Scientist: The target is a DUF1330 domain-containing protein from Bacteroidota, possibly a single domain of it: MAALVLVEVSIHDPELYEEYKKHTLATITKFGGRFVVRGAKTESLEGDWNPERLVILEFPNVQTAKDWWNSPEYSVAKQIRYQAAQSKMLVVESVGL

The starting design is a 70-residue minibinder: SIAKFLEKLSNELFRIAKRNGSKKPGKAYEIVYALYRGEEPDYNKYYDEKTVKEFKKAIKKQMAEYKAQQ

Structure prediction before any mutation:
């Protein structure tokens, strides 16, 4: 079953965050993932939930998403994100479409 | 694991650059990617001689520690 990775990002160093973005697509694609949402504008419907930036990725399954997150290729980029932003990230199994 | 090694090295090079007042401490990741690819890093692109010396010391130490764990 496919998996989604949901990421809320609060960026405090935008120039450095752009460096991070240069590397993310290639690492995601290597693991069969794709962007479903990449910083598109959000509108709160309930709960006053207004993330600065929302990213949703899709991977073939939960384990592949975790393997991507732990991969050598992503691990360098991950540190750039930590230096440029605060984030919350989770992975969840999709019901499939 | 090589992923944990790369994370630890990336973090340390960033801290060295930041501590030394480098203008672009966030560019240190380019050195880590070059090392991962087996390429010679362009150490002097953003960093002064003192910072580069400290980078090379940290890289040597962390590579030795990584190899000892294999």
């Amino acid at each position: 079953m496919a998996a989604l990775v949901l990421v809320e990002v609060s960026i405090h160093d935008p120039e450095l965050y752009e460096e991070y973005k240069k590397h993310t697509l290639a690492t995601i694609t290597k693991f069969g993932g794709r962007f479903v949402v990449r910083g598109a504008k959000t509108e709160s419907l309930e709960g006053d939930w207004n993330p600065e930036r929302l990213v949703i990725l899709e991977f073939p399954n939960v384990q592949t998403a975790k393997d991507w997150w732990n991969s050598p290729e992503y691990s360098v980029a991950k540190q750039i994100r930590y230096q440029a932003a605060q984030s919350k990230m989770l992975v969840v199994e999709s019901v499939g479409l | 694991s090589i992923a944990k090694f790369l994370e630890k090295l990336s973090n340390e090079l960033f801290r060295i650059a930041k501590r030394n007042g480098s203008k672009k401490p966030g560019k240190a990741y380019e050195i880590v990617y070059a090392l991962y690819r087996g390429e010679e890093p362009d150490y002097n692109k953003y960093y002064d001689e003192k910072t580069v010396k400290e980078f090379k010391k940290a890289i040597k130490k962390q590579m030795a520690e990584y190899k000892a764990q294999q």

How does it sit on the target?

Colleague: The structures and outcomes here are all computed, not measured. Two binder helices lie against a largely helical patch. On helix 1, Ile2 and Leu6 meet target Pro72, with Leu6 also reaching Val76. Binder Glu7 engages target Ser75, Lys78 and Gln79, while Ser10 rests on target Gln79 and Phe14 on target Gln83. On helix 2, Lys27 forms a salt bridge with target Glu19, and Tyr29 hydrogen bonds to target Glu19 and His23. Binder Val32 and Tyr33 cover target Val76, and Tyr36 meets target Pro72 and Glu73. This design is the reference until another scores above it.

Scientist: What happens with Ser10 to Asp and Tyr29 to Trp?

Colleague: Predicted affinity falls sharply. No reliable placement emerges, so contacts cannot explain it. A new charge beside target Gln79 or a larger ring beside target His23 could be responsible.

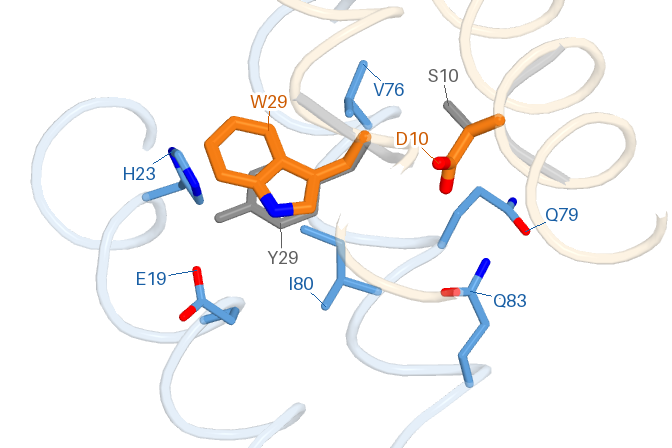
Ser10 to Asp and Tyr29 to Trp are overlaid on the earlier pose, old side chains gray and new ones orange, with target residues including Glu19, His23 and Gln79 in blue. Here and below, any dashes link polar atoms that lie close in one sampled model; only those that persist from model to model count as bonds in the text.

Scientist: And Tyr29 to Arg with Tyr33 to Leu?

Colleague: That design scores far below the reference. Both tyrosines supply packing and hydrogen bonds, but the variant's position is too uncertain to say what their replacements do.

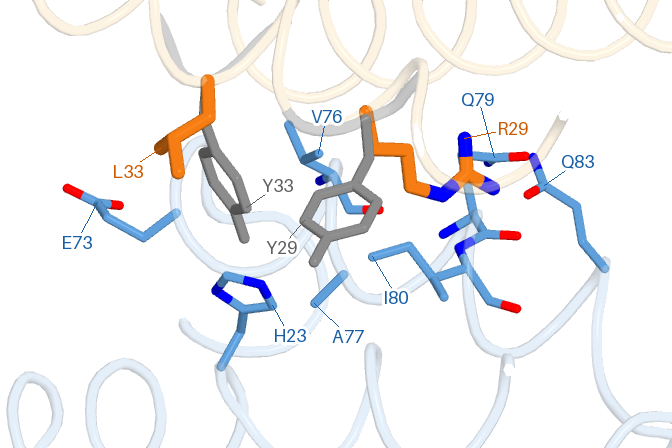
Tyr29 to Arg and Tyr33 to Leu are overlaid on the earlier pose near target His23, Val76 and Ile80.

Scientist: What about Ala3 to Leu and Lys27 to Ala?

Colleague: Computed binding is essentially unchanged, so the reference stays. Leu3 rests against target Asn70 and Pro72, which alanine only grazes. Ala27 gives up the salt bridge to target Glu19, and binder Glu7 loses its bridge to target Lys78. Gains and losses may cancel, or each may matter little.

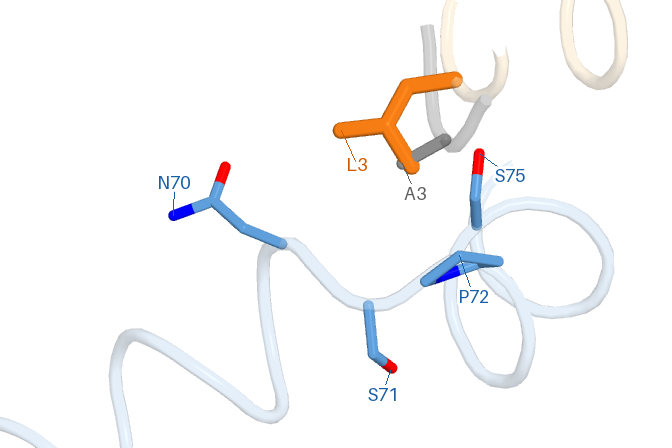
Ala3 to Leu is shown beside target Asn70, Ser71, Pro72 and Ser75.

Scientist: Suppose we combine Tyr29 to Ala with Tyr33 to Leu.

Colleague: Predicted affinity rises, and this becomes the reference. Ala29 drops tyrosine's hydrogen bonds but still touches target Ile80, while Leu33 lies against target Glu73 and Val76. Binder Asn11 gains a hydrogen bond to target Gln79, and Phe14 reaches target Leu16. The earlier Arg29 design also carries Leu33, so alanine is clearly preferred to arginine here. Perhaps a small side chain lets the helices settle better.

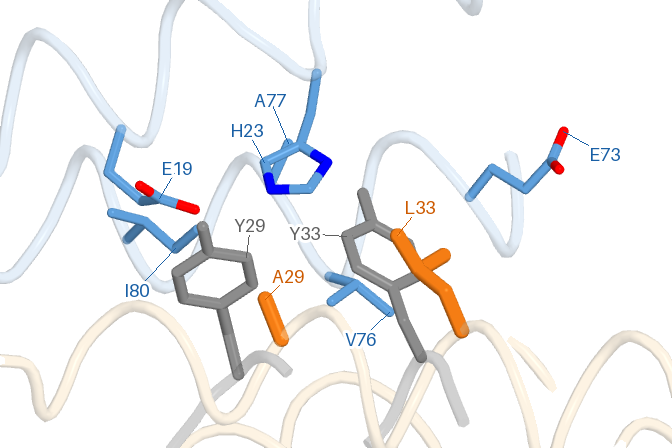
Tyr29 to Ala and Tyr33 to Leu appear with target His23, Glu73, Val76 and Ile80.

Scientist: From there, how do Ala29 to Gln and Glu30 to His fare?

Colleague: The pair is computed to be strongly unfavorable. Gln29 hydrogen bonds to the backbone of target Glu19, and His30 replaces a like-charge clash with hydrogen bonds to target Glu19 and His23. These apparent gains don't explain the result, though burying polar groups may cost more than their bonds repay.

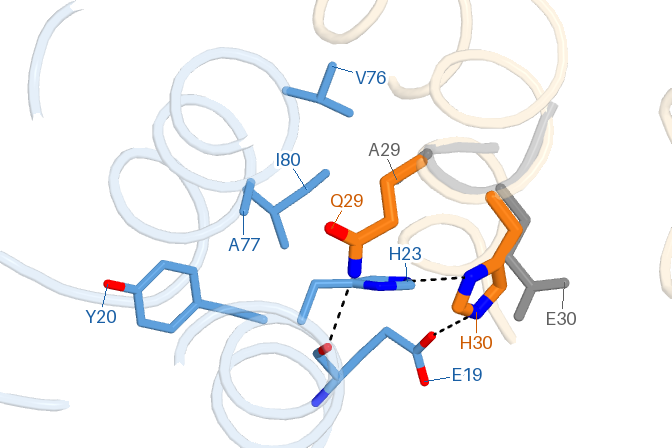
Ala29 to Gln and Glu30 to His are drawn near target Glu19, His23 and Ile80.

Scientist: What do Ala3 to Thr and Lys57 to Ala do?

Colleague: Computed binding goes up substantially, and both mutations enter the reference. Where alanine hardly touches, Thr3 hydrogen bonds to the backbone of target Asn70, and binder Glu7 regains packing against target Ser75. Position 57, on helix 3, has no lasting target contact before or after. Thr3 is the visible change at the interface, but neither mutation can take the credit alone.

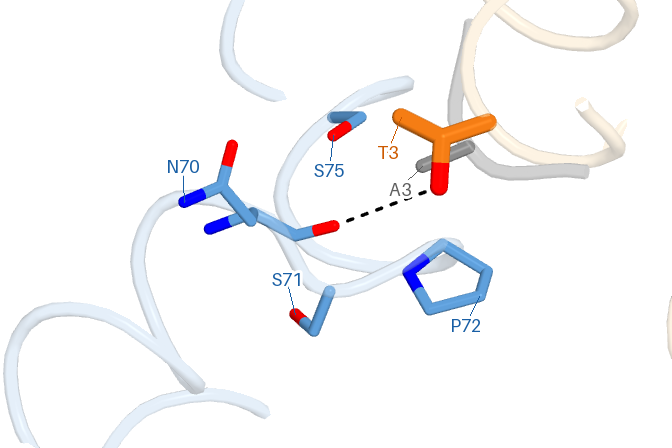
Ala3 to Thr is shown with target Asn70, Ser71, Pro72 and Ser75.

Scientist: And Ser10 to Phe by itself?

Colleague: It scores above the reference and is carried forward. Serine touches only target Gln79, whereas the phenyl ring spans target Val76, Gln79 and Ile80. The gain belongs to this mutation, and probably comes from shielding that hydrophobic surface from water.

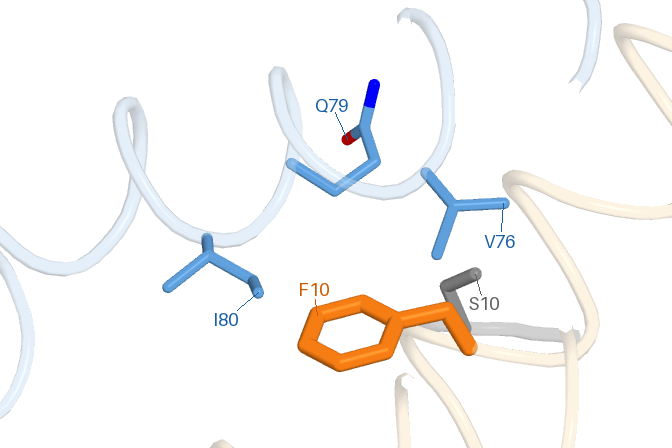
Ser10 to Phe appears against target Val76, Gln79 and Ile80.

Scientist: How about Lys27 to Tyr with Leu33 to His?

Colleague: Predicted affinity falls steeply. Tyr27 trades the salt bridge with target Glu19 for a hydrogen bond to target Lys22. His33 bonds to the backbone of target Glu73 and still meets Val76, but binder Val32 and Ala29 lose target Val76 and Ile80, respectively. Poorer hydrophobic packing may outweigh the new bonds.

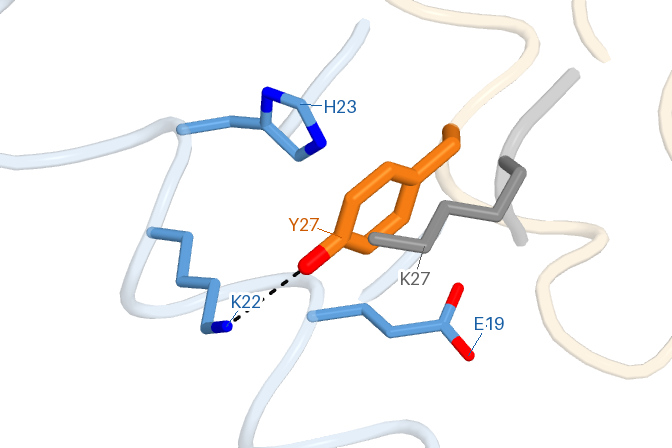
Lys27 to Tyr is drawn beside target Glu19, Lys22 and His23.

Scientist: What comes of Thr3 to Ile and Ala29 to His?

Colleague: Computed binding goes down a long way. Ile3 touches target Pro72 but lacks the hydroxyl to bond with target Asn70. His29 keeps contact with target Ile80 and adds a hydrogen bond to target His23. The result fits a preference for a small residue at 29, although Ile3 may contribute.

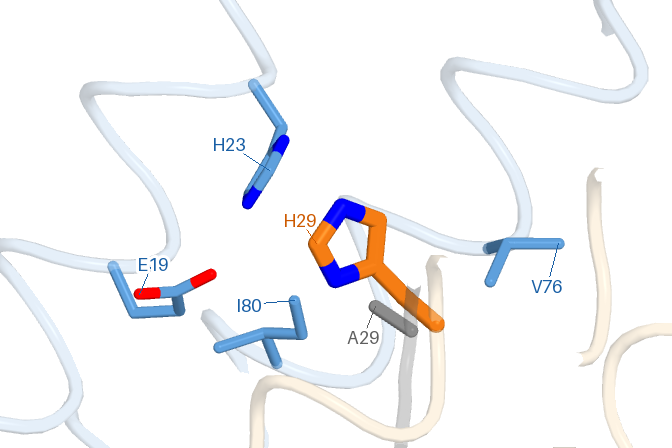
Ala29 to His is shown among target Glu19, His23, Val76 and Ile80.

Scientist: And Glu7 to Thr with Lys23 to Asn, in a binder loop?

Colleague: The design scores about level with the reference and is not kept. Thr7 holds on to target Gln79 but lets go of Ser75. Binder Lys23 only brushes target Glu15, and asparagine makes no stable contact, so little seems to be at stake there.

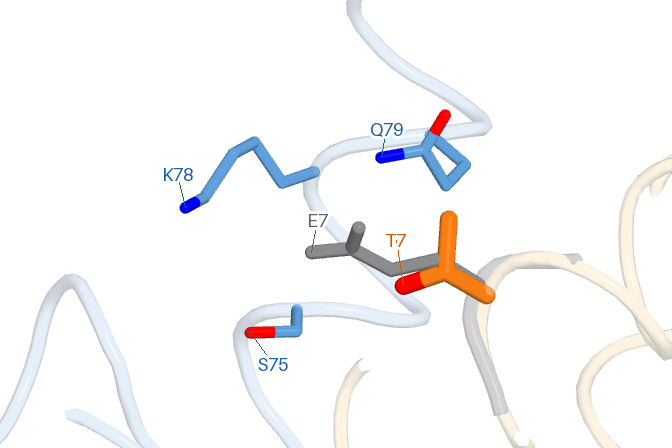
Glu7 to Thr appears with target Ser75, Lys78 and Gln79.

Scientist: What does Arg37 to Leu do?

Colleague: Predicted affinity falls. In the reference, this helix 2 arginine forms a salt bridge with target Glu73, while the shorter, uncharged leucine finds no steady partner. With no other mutation involved, the lost charge pair is the likely cause.

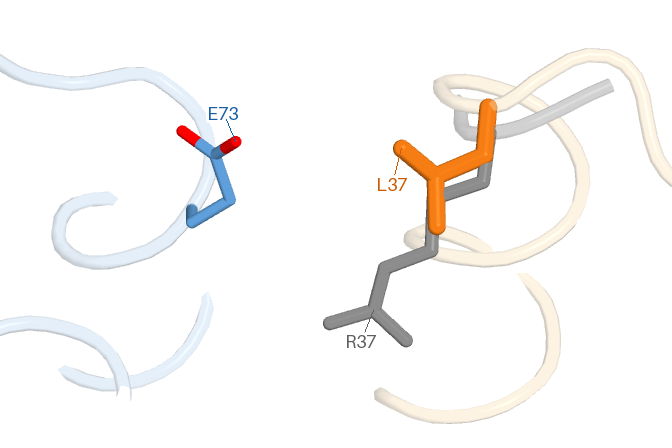
Arg37 to Leu is shown opposite target Glu73.

Scientist: Suppose we pair Phe10 to Leu with Leu33 to Tyr.

Colleague: That is computed to be unfavorable. Leu10 keeps target Val76 but no longer covers Gln79 or Ile80. Tyr33 adds hydrogen bonds to the backbone of target Glu73 and Ala77, yet binder Arg37 loses its salt bridge and Thr3 its hydrogen bond. Reduced coverage at position 10 is a plausible cause, though the mutations cannot be separated.

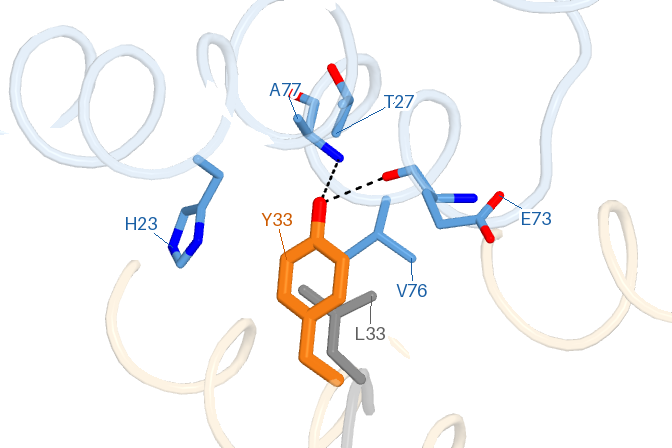
Leu33 to Tyr is drawn with target His23, Glu73, Val76 and Ala77.

Scientist: How do Glu7 to Asp and Phe14 to Tyr compare?

Colleague: Together they score far below the reference. The shorter Asp7 hydrogen bonds to target Ser75 and Gln79, where glutamate simply packs, and Tyr14 keeps phenylalanine's partners, target Leu16 and Gln83. Farther away, binder Val32 loses target Val76 and Arg37 its bridge to target Glu73, which suggests that changes on helix 1 can unsettle helix 2.

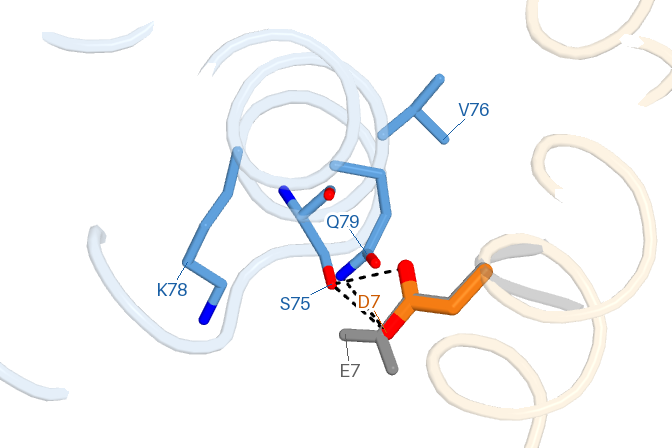
Glu7 to Asp appears beside target Ser75, Val76, Lys78 and Gln79.

Scientist: And Glu7 to Gln with Lys27 to Trp?

Colleague: Computed binding goes down markedly. Gln7 retains glutamate's packing and adds a bond to the backbone of target Ser75. Trp27 bonds to target Glu19 through its own backbone but cannot form the salt bridge. Since the Ala27 design loses that bridge without a net penalty, other changes may matter more, such as binder Val32 leaving target Val76.

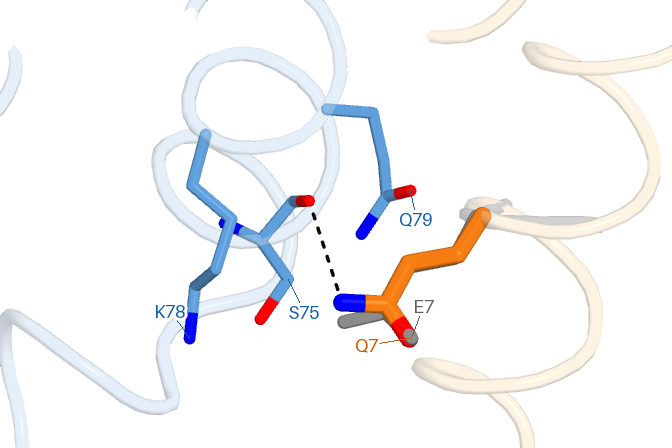
Glu7 to Gln is shown near target Ser75, Lys78 and Gln79.

Scientist: What about Ile2 to Tyr?

Colleague: Predicted affinity holds roughly steady, and the reference stands. Isoleucine now only skims target Pro72, and tyrosine has no persistent contact. Binder Thr3 also loses its bond to target Asn70, so that bond alone may not explain the earlier large gain.

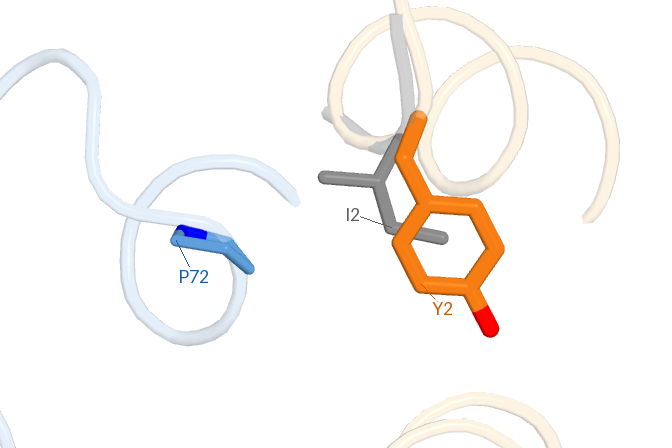
Ile2 to Tyr is drawn with target Pro72.

Scientist: What happens with Leu6 to Asn and Phe14 to Thr?

Colleague: The combination is computed to be highly unfavorable. Asn6 exchanges packing against target Pro72 and Val76 for hydrogen bonds to target Ser75 and the Pro72 backbone. Thr14 bonds to target Gln83 but no longer reaches Leu16, and binder Arg37 loses its salt bridge. Small polar groups seem to be poor substitutes for hydrophobic cover here.

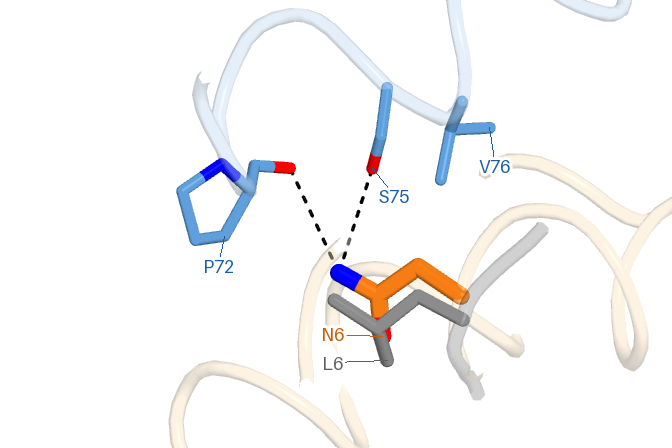
Leu6 to Asn appears against target Pro72, Ser75 and Val76.

Scientist: And Ala29 to Pro with Glu30 to Lys?

Colleague: Predicted affinity falls heavily. Pro29 touches target His23 and Val76 as well as Ile80, and Lys30 meets target His23 while removing the like charge near Glu19. However, binder Val32 loses target Val76, and Tyr36 and Arg37 lose contacts with target Glu73. Proline lacks the backbone hydrogen bond donor a helix uses, so it may distort helix 2.

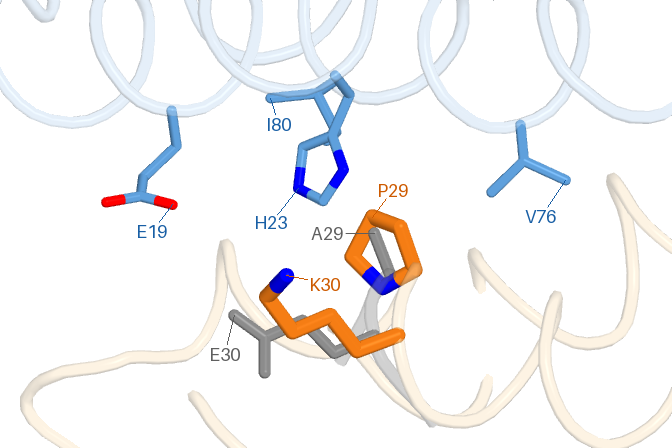
Ala29 to Pro and Glu30 to Lys are shown with target Glu19, His23, Val76 and Ile80.

Scientist: Which design ranks highest overall?

Colleague: The one carrying Ala3 to Thr, Ser10 to Phe, Tyr29 to Ala, Tyr33 to Leu and Lys57 to Ala. It scores far above the start, and its interface is predicted with confidence. Its sequence is: SITKFLEKLFNELFRIAKRNGSKKPGKAAEIVLALYRGEEPDYNKYYDEKTVKEFKAAIKKQMAEYKAQQ

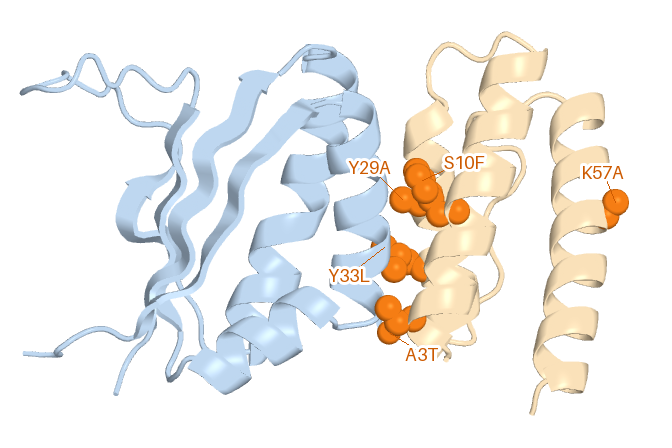
The whole final complex shows the target in pale blue and the binder in pale orange, with side chains that differ from the start as orange spheres.

Scientist: So what does this target want from a binder?

Colleague: The predictions favor hydrophobic cover over target Pro72, Val76 and Ile80, extending to Leu16. Binder Leu6, Phe10 and Phe14 supply it from helix 1, and Ala29, Val32, Leu33 and Tyr36 from helix 2. The clearest preferences are a broad aromatic ring at position 10, a positive side chain at 37 facing target Glu73, and a small residue at 29. Around these, binder Thr3, Asn11 and Lys27 make polar contacts whose individual worth is less certain, while position 2 appears tolerant.

The predictions disfavor bulky residues or proline at 29, and designs with polar replacements at 6, 14 or 33 or aromatics at 27, although that evidence comes from paired mutations. Extra hydrogen bonds repeatedly fail to raise predicted affinity when hydrophobic packing or the salt bridge to target Glu73 is lost.